The binder, a nanobody, covers a mixed patch on the iron donor protein CyaY from Candidatus Lambdaproteobacteria. On one side is a helix with a leucine set among charged residues. On the other, an acidic, proline-containing loop turns between two strands, and a second loop adds aliphatic side chains nearby.

Target sequence: MFAAGLIQDYFLRLDKRIYPASGLVAKAKIRGIPLEPADFVRLTKEVYDRIFDAFEDYDPDLVEAFESSDNVRITFSSGTVFVINRQRPLSQLWLATKKQGLHFNYDPDQDLWVADKTGEEFFKVLAREITQTLGQPFNF

Starting nanobody: QVQLVESGGGLVQAEGSLRLSCLVSGDTFATARLGWYRQAPGKQREFVARIIFGTLTFYADSVRGRFTISKDNSKKTLYLQMGSLQPEDTAVYYCRLRKGGDYWGQGTQVTVSS

Predicted structure:
């Protein structure tokens, strides 16, 4: 079992790696802030509720969201499936689409969930991916 | 209509303390996401502290351990207790309320002299 102290030490070493990209200085990724399990569930429930609210007006034969356990699955008529998953030990939301897997941290400064590599906001990313998969505009 | 009014700012010596208050009008206070931000001259507005769900608190690294956010639902007042103040804490401090909408106060000046 990986000890919590070793996980913290791993993150500290990653935070020291600032890599320039094509002459630019890349800043360390957005840090994950540990959350108590109940707080993490409450914060992510708001995300899940917003997803389901957005699908209330959509034709379920075209696209449908379904919650099972800690997952939300978005199933498209094409057979494509997106999965949103609570990663409780990391206090993260994960998004798997056809093309990529993304990890989102809660950012207290913005009060938003943001991608740990890019800083892009969760619902902007998800709306873009759904739009591309449906072939028509989708907004939250 | 939601209105936010900050108070408690002023001039204080380094290592001193201040308590800021933000009085909120309207019925959204108890369930709102509440926070403090600050803007120093020539800088962008930055996050200071937030309280969510009445109990879950977050702090900017620069103030952690020195500042405490709290609220009193009966008085509809958000507080920021600021201790161990340094000249770098000099800024206009703004209170923010989010509940459906996004509301800001007009700010209160805090000046920390060395």
């Amino acid at each position: 079992m990986f000890a919590a102290g070793l996980i913290q030490d791993y993150f500290l070493r990653l935070d020291k790696r600032i890599y320039p990209a094509s002459g630019l200085v890349a800043k360390a990724k957005i840090r994950g802030i540990p959350l108590e399990p109940a707080d993490f569930v409450r914060l992510t429930k708001e995300v899940y509720d917003r997803i389901f609210d957005a699908f209330e007006d959509y034709d379920p034969d075209l696209v449908e969201a379904f919650e099972s356990s800690d997952n939300v699955r978005i199933t498209f008529s094409s057979g494509t499936v997106f999965v949103i998953n609570r990663q409780r030990p990391l206090s993260q939301l994960w998004l798997a689409t056809k093309k990529q897997g993304l990890h989102f941290n809660y950012d207290p400064d913005q009060d938003l969930w943001v991608a740990d590599k890019t800083g892009e906001e969760f619902f902007k990313v998800l709306a873009r991916e759904i739009t591309q998969t449906l072939g028509q505009p989708f907004n939250f | 209509q939601v209105q936010l009014v900050e108070s408690g700012g002023g001039l204080v010596q380094a290592e001193g303390s201040l308590r800021l208050s933000c009085l909120v009008s309207g019925d959204t206070f108890a369930t709102a996401r509440l926070g403090w931000y600050r803007q120093a001259p020539g800088k962008q507005r930055e996050f200071v502290a937030r309280i969510i769900f009445g109990t879950l608190t977050f702090y900017a690294d620069s103030v952690r351990g020195r500042f405490t956010i709290s609220k009193d639902n009966s008085k509809k007042t958000l507080y920021l207790q600021m201790g161990s103040l340094q000249p770098e804490d000099t800024a206009v401090y703004y209170c923010r309320l989010r509940k459906g909408g996004d509301y800001w106060g007009q700010g209160t000046q805090v000046t920390v002299s060395s």

All structures here are computed, and every effect on binding is a prediction from the modelled interface, never a measurement. Residues are numbered sequentially along each chain, without an antibody numbering scheme.

At the start, the binder's F53 and L56 lie on the helix, while F58 rests on target L35, Y106 and P108. Binder Y37, F47 and R50 meet the acidic loop, and R33 and R98 form salt bridges to target D111.

## Leucine at 50

The R50→L variant is predicted to bind much more tightly than the starting design. In CDR2, the arginine hydrogen-bonds to the backbone of target P108 and D109 and packs against D111. Leucine gives up those bonds and packs on P108 and D111, while the pose shifts and binder I52 reaches target L43. Probably a compact nonpolar group fits here better than a long charged one that is costly to bury. This becomes the running best.

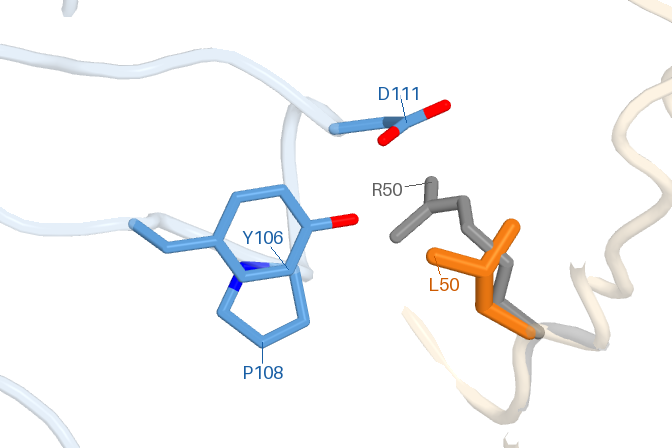
R50→L near target Y106, P108 and D111, with the old binder laid onto the new pose, the old side chain gray, the new one orange and target residues blue. Each close-up shows one of several predicted models, with close polar atoms joined by dashes; the text goes by what most predictions agree on, which may be fewer bonds.

## Tyrosine at 50

For L50→Y, the computed result is a large loss in affinity. Leucine sits against target P108 and D111, but the tyrosine variant has no reliable pose from which to read contacts. A rigid ring with a hydroxyl may be too much for this space. Leucine stays.

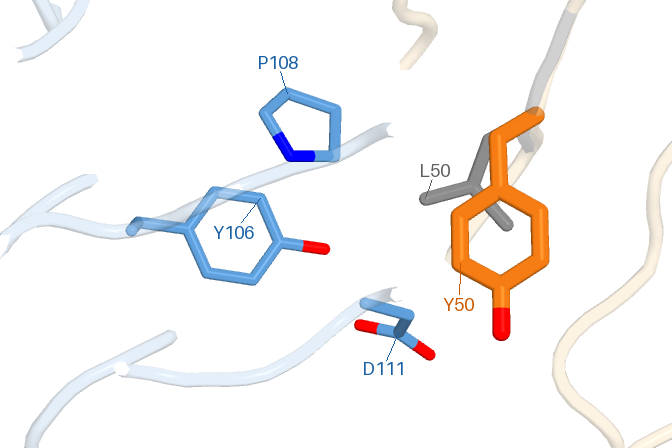
L50→Y laid onto the earlier design's pose, beside target Y106, P108 and D111.

## Glycine at 53, proline at 56

With F53→G/L56→P, predicted binding gets much worse. Both CDR2 residues normally cover the target helix, F53 on R42, L43 and E46, and L56 on D39 and L43. The variant cannot be placed with confidence. Glycine removes a side chain and proline constrains the backbone, so either could be responsible, and neither is kept.

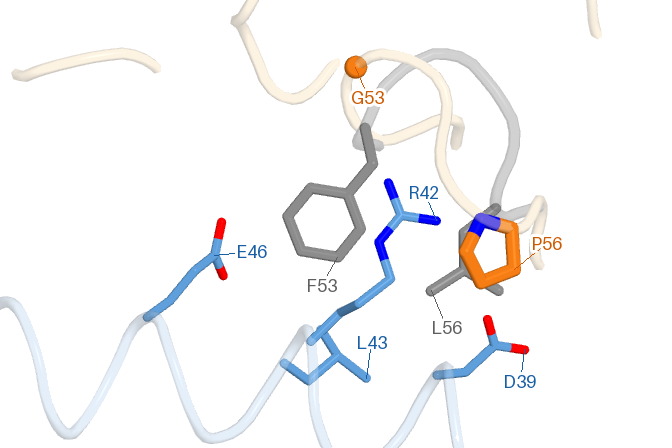
F53→G/L56→P laid onto the earlier design's pose, with target D39, R42, L43 and E46.

## Asparagine at 53

Against the running best, F53→N is expected to lose on binding by a wide margin. The ring lies across target L43 and the flanking R42 and E46, whereas asparagine yields no dependable complex. Even charged residues have hydrocarbon stems, and a short polar amide is presumably a poor cover for them. The swap is dropped.

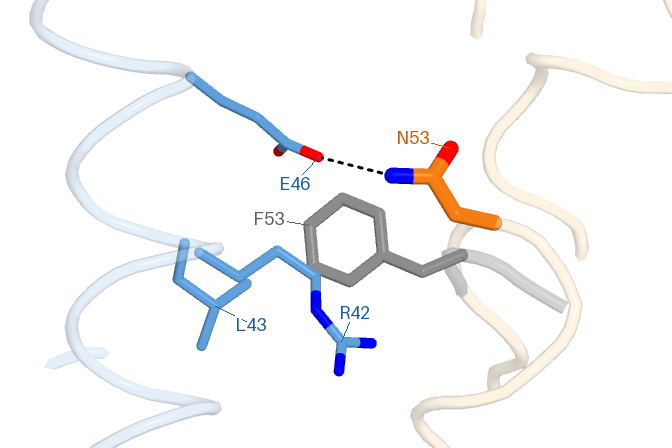
F53→N with target R42, L43 and E46.

## Leucine at 53

Once F53→L is made, the binder is expected to grip the target about as tightly as the running best does. Like the ring, leucine packs on target R42, L43 and E46, and it adds a backbone hydrogen bond to R42. The pose shifts, and binder I52 leaves L43. The tie suggests that nonpolar bulk matters here more than aromaticity. With nothing gained, F53 remains.

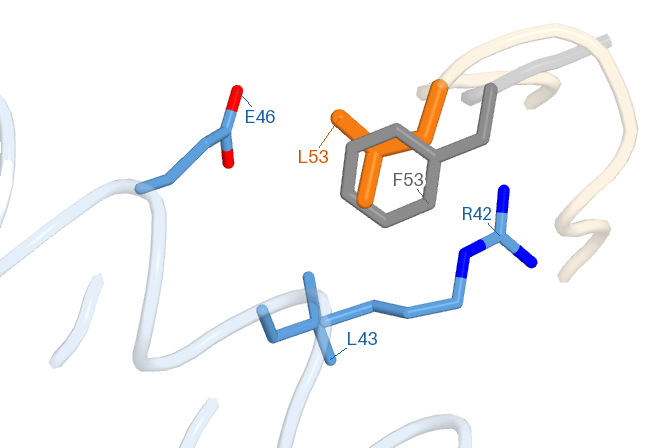
F53→L with target R42, L43 and E46.

## Isoleucine at 58

F58→I sends predicted binding sharply down from the running best. This CDR2 phenylalanine spans target I33, L35, Y106 and P108, a broad hydrophobic patch, and without it the pose is uncertain. Isoleucine is also hydrophobic, but it is shorter and branches close to the backbone, so it probably cannot cover the same area. F58 is retained.

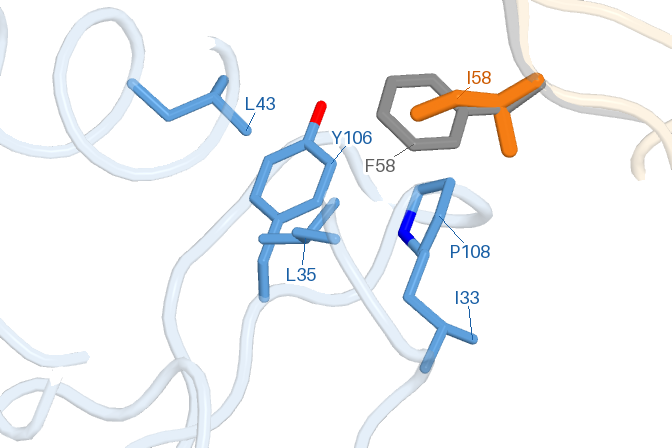
F58→I laid onto the earlier design's pose, among target I33, L35, L43, Y106 and P108.

## Glutamine at 98

The modelled complex with R98→Q is far weaker than that of the running best. From CDR3, the arginine forms a salt bridge with target D111, and the glutamine variant finds no convincing pose. Glutamine can donate hydrogen bonds but is shorter and neutral, which suggests that charge, reach or both matter beside the acidic loop. R98 stays.

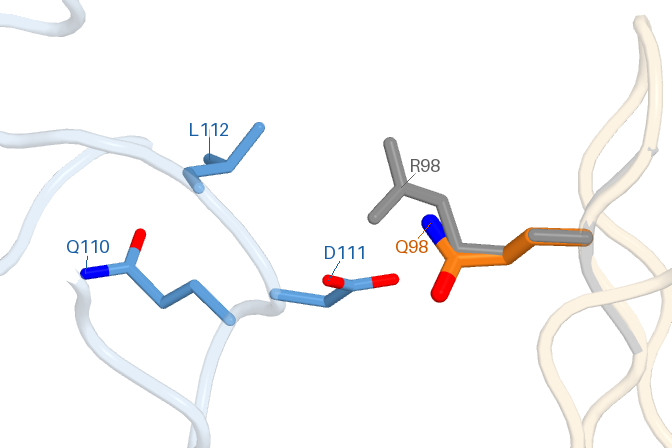
R98→Q laid onto the earlier design's pose, near target Q110, D111 and L112.

## Glutamate at 53

F53→E comes out with a large predicted drop in affinity. Glutamate packs on target R42 and forms a salt bridge with it, but loses the ring's packing on L43 and E46 and puts its charge close to E46. In the shifted pose, binder R33 gains a hydrogen bond to target Y106 and I52 comes off L43. The new polar contacts apparently cannot pay for the repulsion and the lost nonpolar cover, and the variant is set aside.

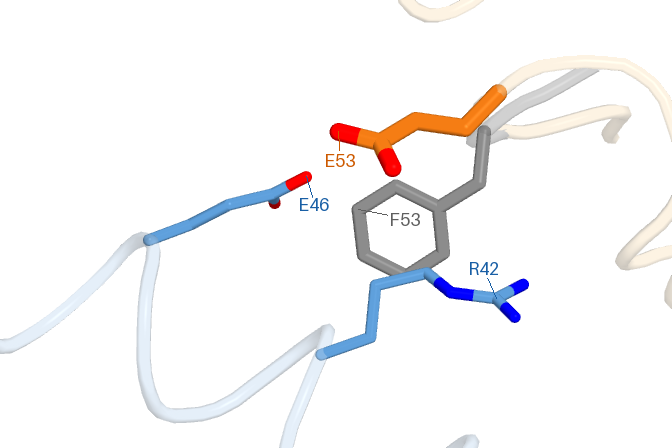
F53→E with target R42 and E46, the old binder laid onto the new pose.

## Arginine at 53

As for F53→R, modelled binding gets far worse. The packing on target R42, L43 and E46 gives way to a complex too uncertain to interpret. Arginine could in principle pair with E46, but it would also lie near R42. Together with the asparagine and glutamate variants, this points to a site that prefers a nonpolar group. Phenylalanine is kept.

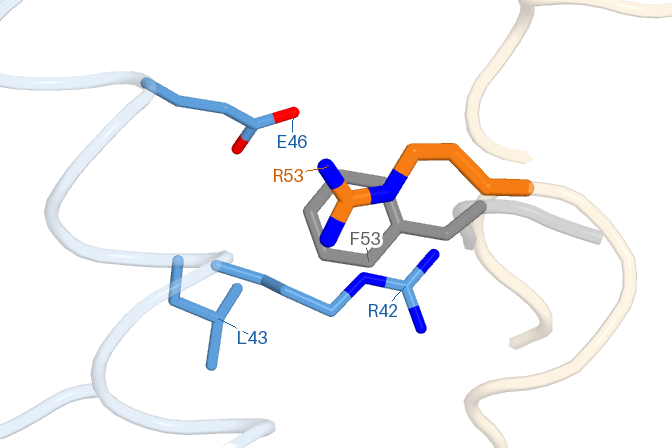
F53→R laid onto the earlier design's pose, with target R42, L43 and E46.

## Valine at 50

L50→V is predicted to bind less well than the running best. Where leucine packs on target P108 and D111, valine only grazes P108. The pose shifts, binder I52 moves from target L43 to Y106, F47 loses P108, and R98 loses its salt bridge to D111. Valine seems too short for a space that also suits neither arginine nor tyrosine, so L50 stays.

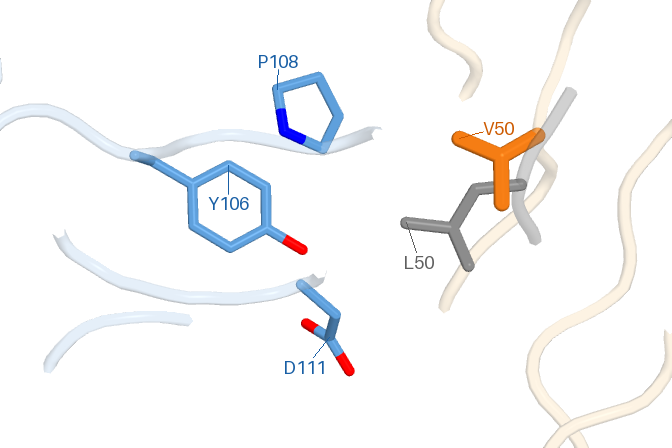
L50→V near target Y106, P108 and D111.

## Valine at 53, lysine at 96

With F53→V/R96→K in place, the binder is predicted to hold the target far more loosely than the running best does. Valine only brushes target R42 and E46 and misses L43, which binder I52 also leaves as the pose shifts. At 96, in CDR3, neither arginine nor lysine makes a steady target contact. Lost helix packing is the more visible explanation, but the pair does not isolate it. Both swaps are dropped.

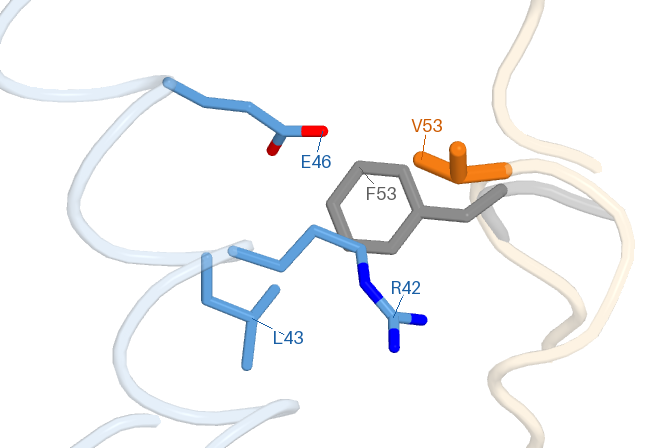
F53→V with target R42, L43 and E46.

## Isoleucine at 56

L56→I brings computed binding down relative to the running best. Leucine packs on target D39 and L43, while its isomer keeps only D39. The pose shifts, and binder I52 and F53 lose L43 too. Moving the branch toward the backbone seems to upset the whole cluster around that target leucine. L56 remains.

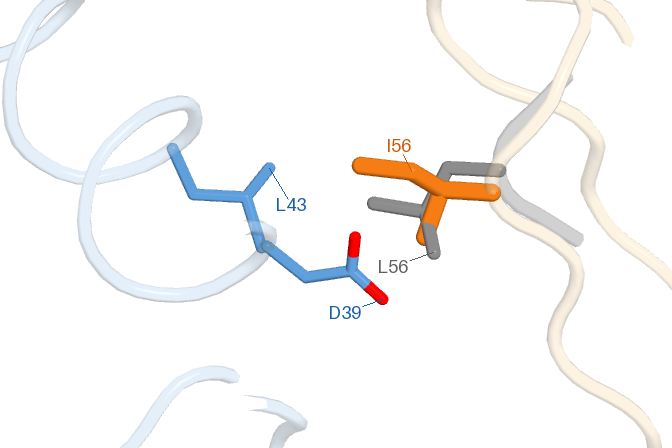
L56→I with target D39 and L43.

## Aspartate at 55, serine at 100

The T55→D/G100→S variant forms a tighter predicted complex than the running best. In CDR2, T55 hardly reaches target R42, whereas aspartate makes a salt bridge with it. Position 100, in CDR3, has no steady contact before or after. The pose shifts and binder L50 loses P108. The salt bridge is a plausible source of the gain, since it pairs with R42 without replacing F53, but the swaps are not tested apart. Both are carried forward in the new running best.

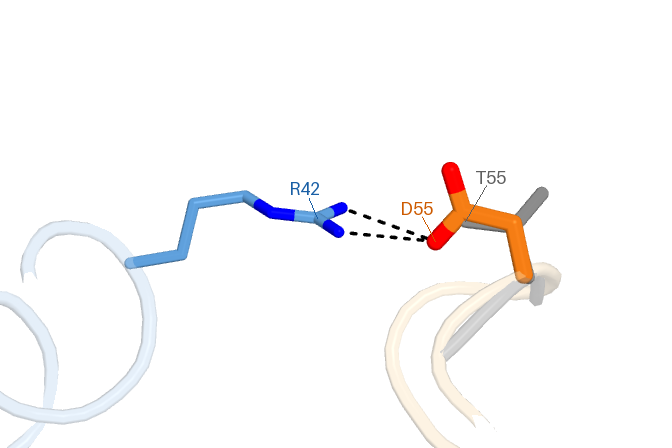
T55→D with target R42.

## Leucine at 58, glutamate at 98

For F58→L/R98→E, the calculation gives a large loss in predicted affinity. F58 covers target I33, L35, Y106 and P108, and R98 now holds D111 through packing, a backbone hydrogen bond and a salt bridge. The variant has no trustworthy pose. A smaller side chain at 58 and an acid facing D111 could each hurt, in line with the earlier single swaps, but their shares are unknown. Neither is kept.

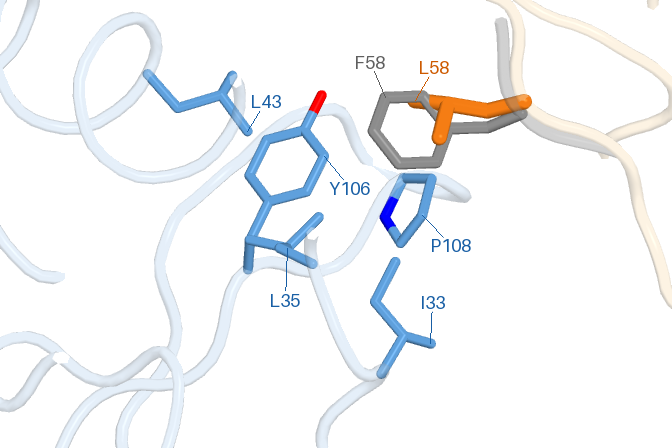
F58→L laid onto the earlier design's pose, among target I33, L35, L43, Y106 and P108.

## Histidine at 33

With R33→H, predicted binding improves. The CDR1 arginine forms salt bridges with target E46 and D111 and packs on D111. Histidine hydrogen-bonds to both acids and packs on both. Binder L50 also regains target P108, and R96 gains a hydrogen bond to the backbone of Q110. A compact polar ring may let the surfaces settle together better while still satisfying the acids. This variant becomes the running best.

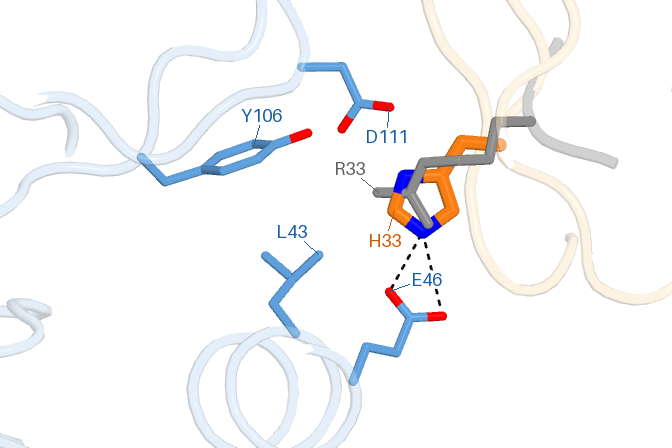
R33→H among target L43, E46, Y106 and D111.

## Serine at 52

Against the running best, I52→S is expected to lose heavily on binding. The CDR2 isoleucine packs on target L43, and the serine variant settles into no clear pose. That contact alone may not explain the size of the loss, since it also disappears in the tie with F53→L. Isoleucine perhaps also supports the shape of its own loop, and it stays.

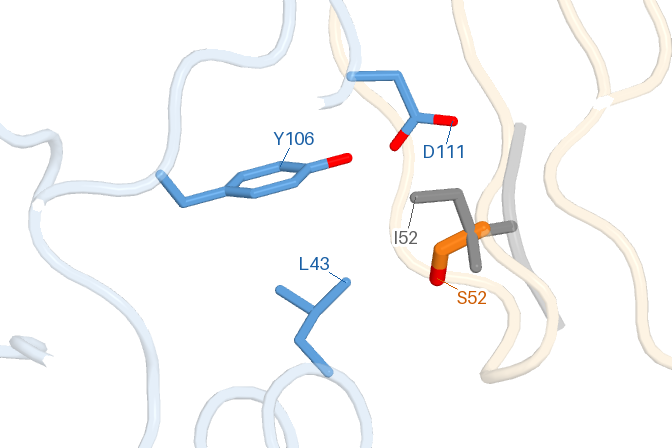
I52→S near target L43, Y106 and D111.

## Phenylalanine at 56

Once L56→F is made, the modelled grip is looser than that of the running best. The ring keeps leucine's contacts with target D39 and L43 and extends to L35. However, binder F58 loses L35, I52 loses L43 and F47 loses P108. The larger residue appears to gain its contact at its neighbours' expense, so leucine is retained.

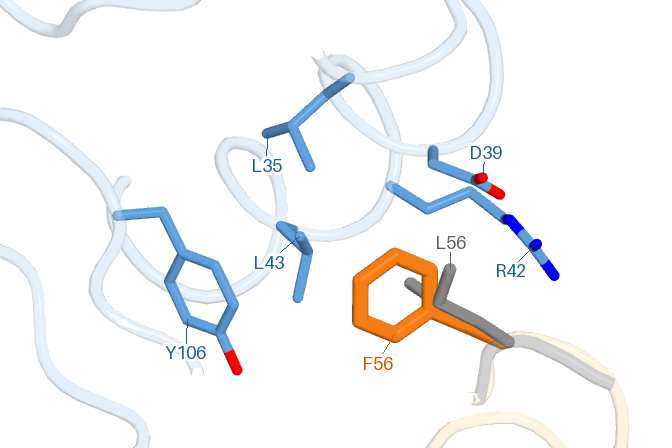
L56→F among target L35, D39, R42, L43 and Y106.

## The design and its target

The best design overall carries R33→H/R50→L/T55→D/G100→S. It has a confidently modelled interface and is predicted to bind far better than the start.

Final nanobody: QVQLVESGGGLVQAEGSLRLSCLVSGDTFATAHLGWYRQAPGKQREFVALIIFGDLTFYADSVRGRFTISKDNSKKTLYLQMGSLQPEDTAVYYCRLRKSGDYWGQGTQVTVSS

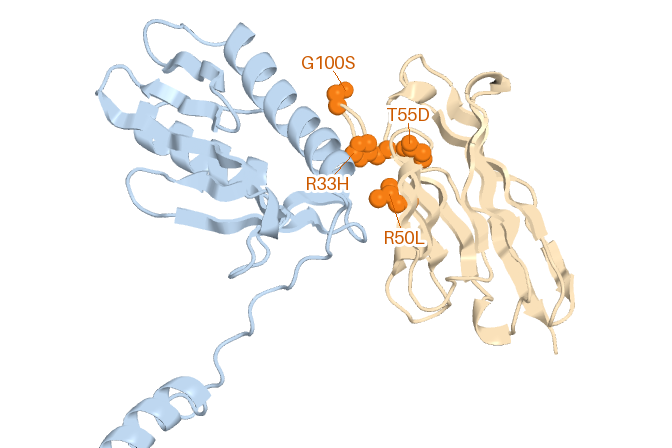
The whole final complex, with the target pale blue, the binder pale orange and side chains that differ from the start as orange spheres.

The predictions favor a well-fitted hydrophobic centre, supplied mostly by CDR2. Target L43 is covered by the binder's isoleucine at 52, phenylalanine or leucine at 53, and leucine at 56. Phenylalanine at 58 spans target I33, L35, Y106 and P108, and leucine at 50 fits against P108 and D111.

Around this centre they favor polar partners: binder H33 between target E46 and D111, and R98 on D111. Binder D55 pairs with target R42, though its benefit is seen only together with S100. Binder Y37, F47 and R96 also meet the acidic loop, but none is varied alone.

The predictions argue against polar or charged residues at binder position 53, serine at 52 and a neutral amide at 98. They also disfavor valine, tyrosine or arginine at 50, isoleucine or phenylalanine at 56, and isoleucine at 58. On this surface, a hydrophobic side chain appears to need the right length and branching as well.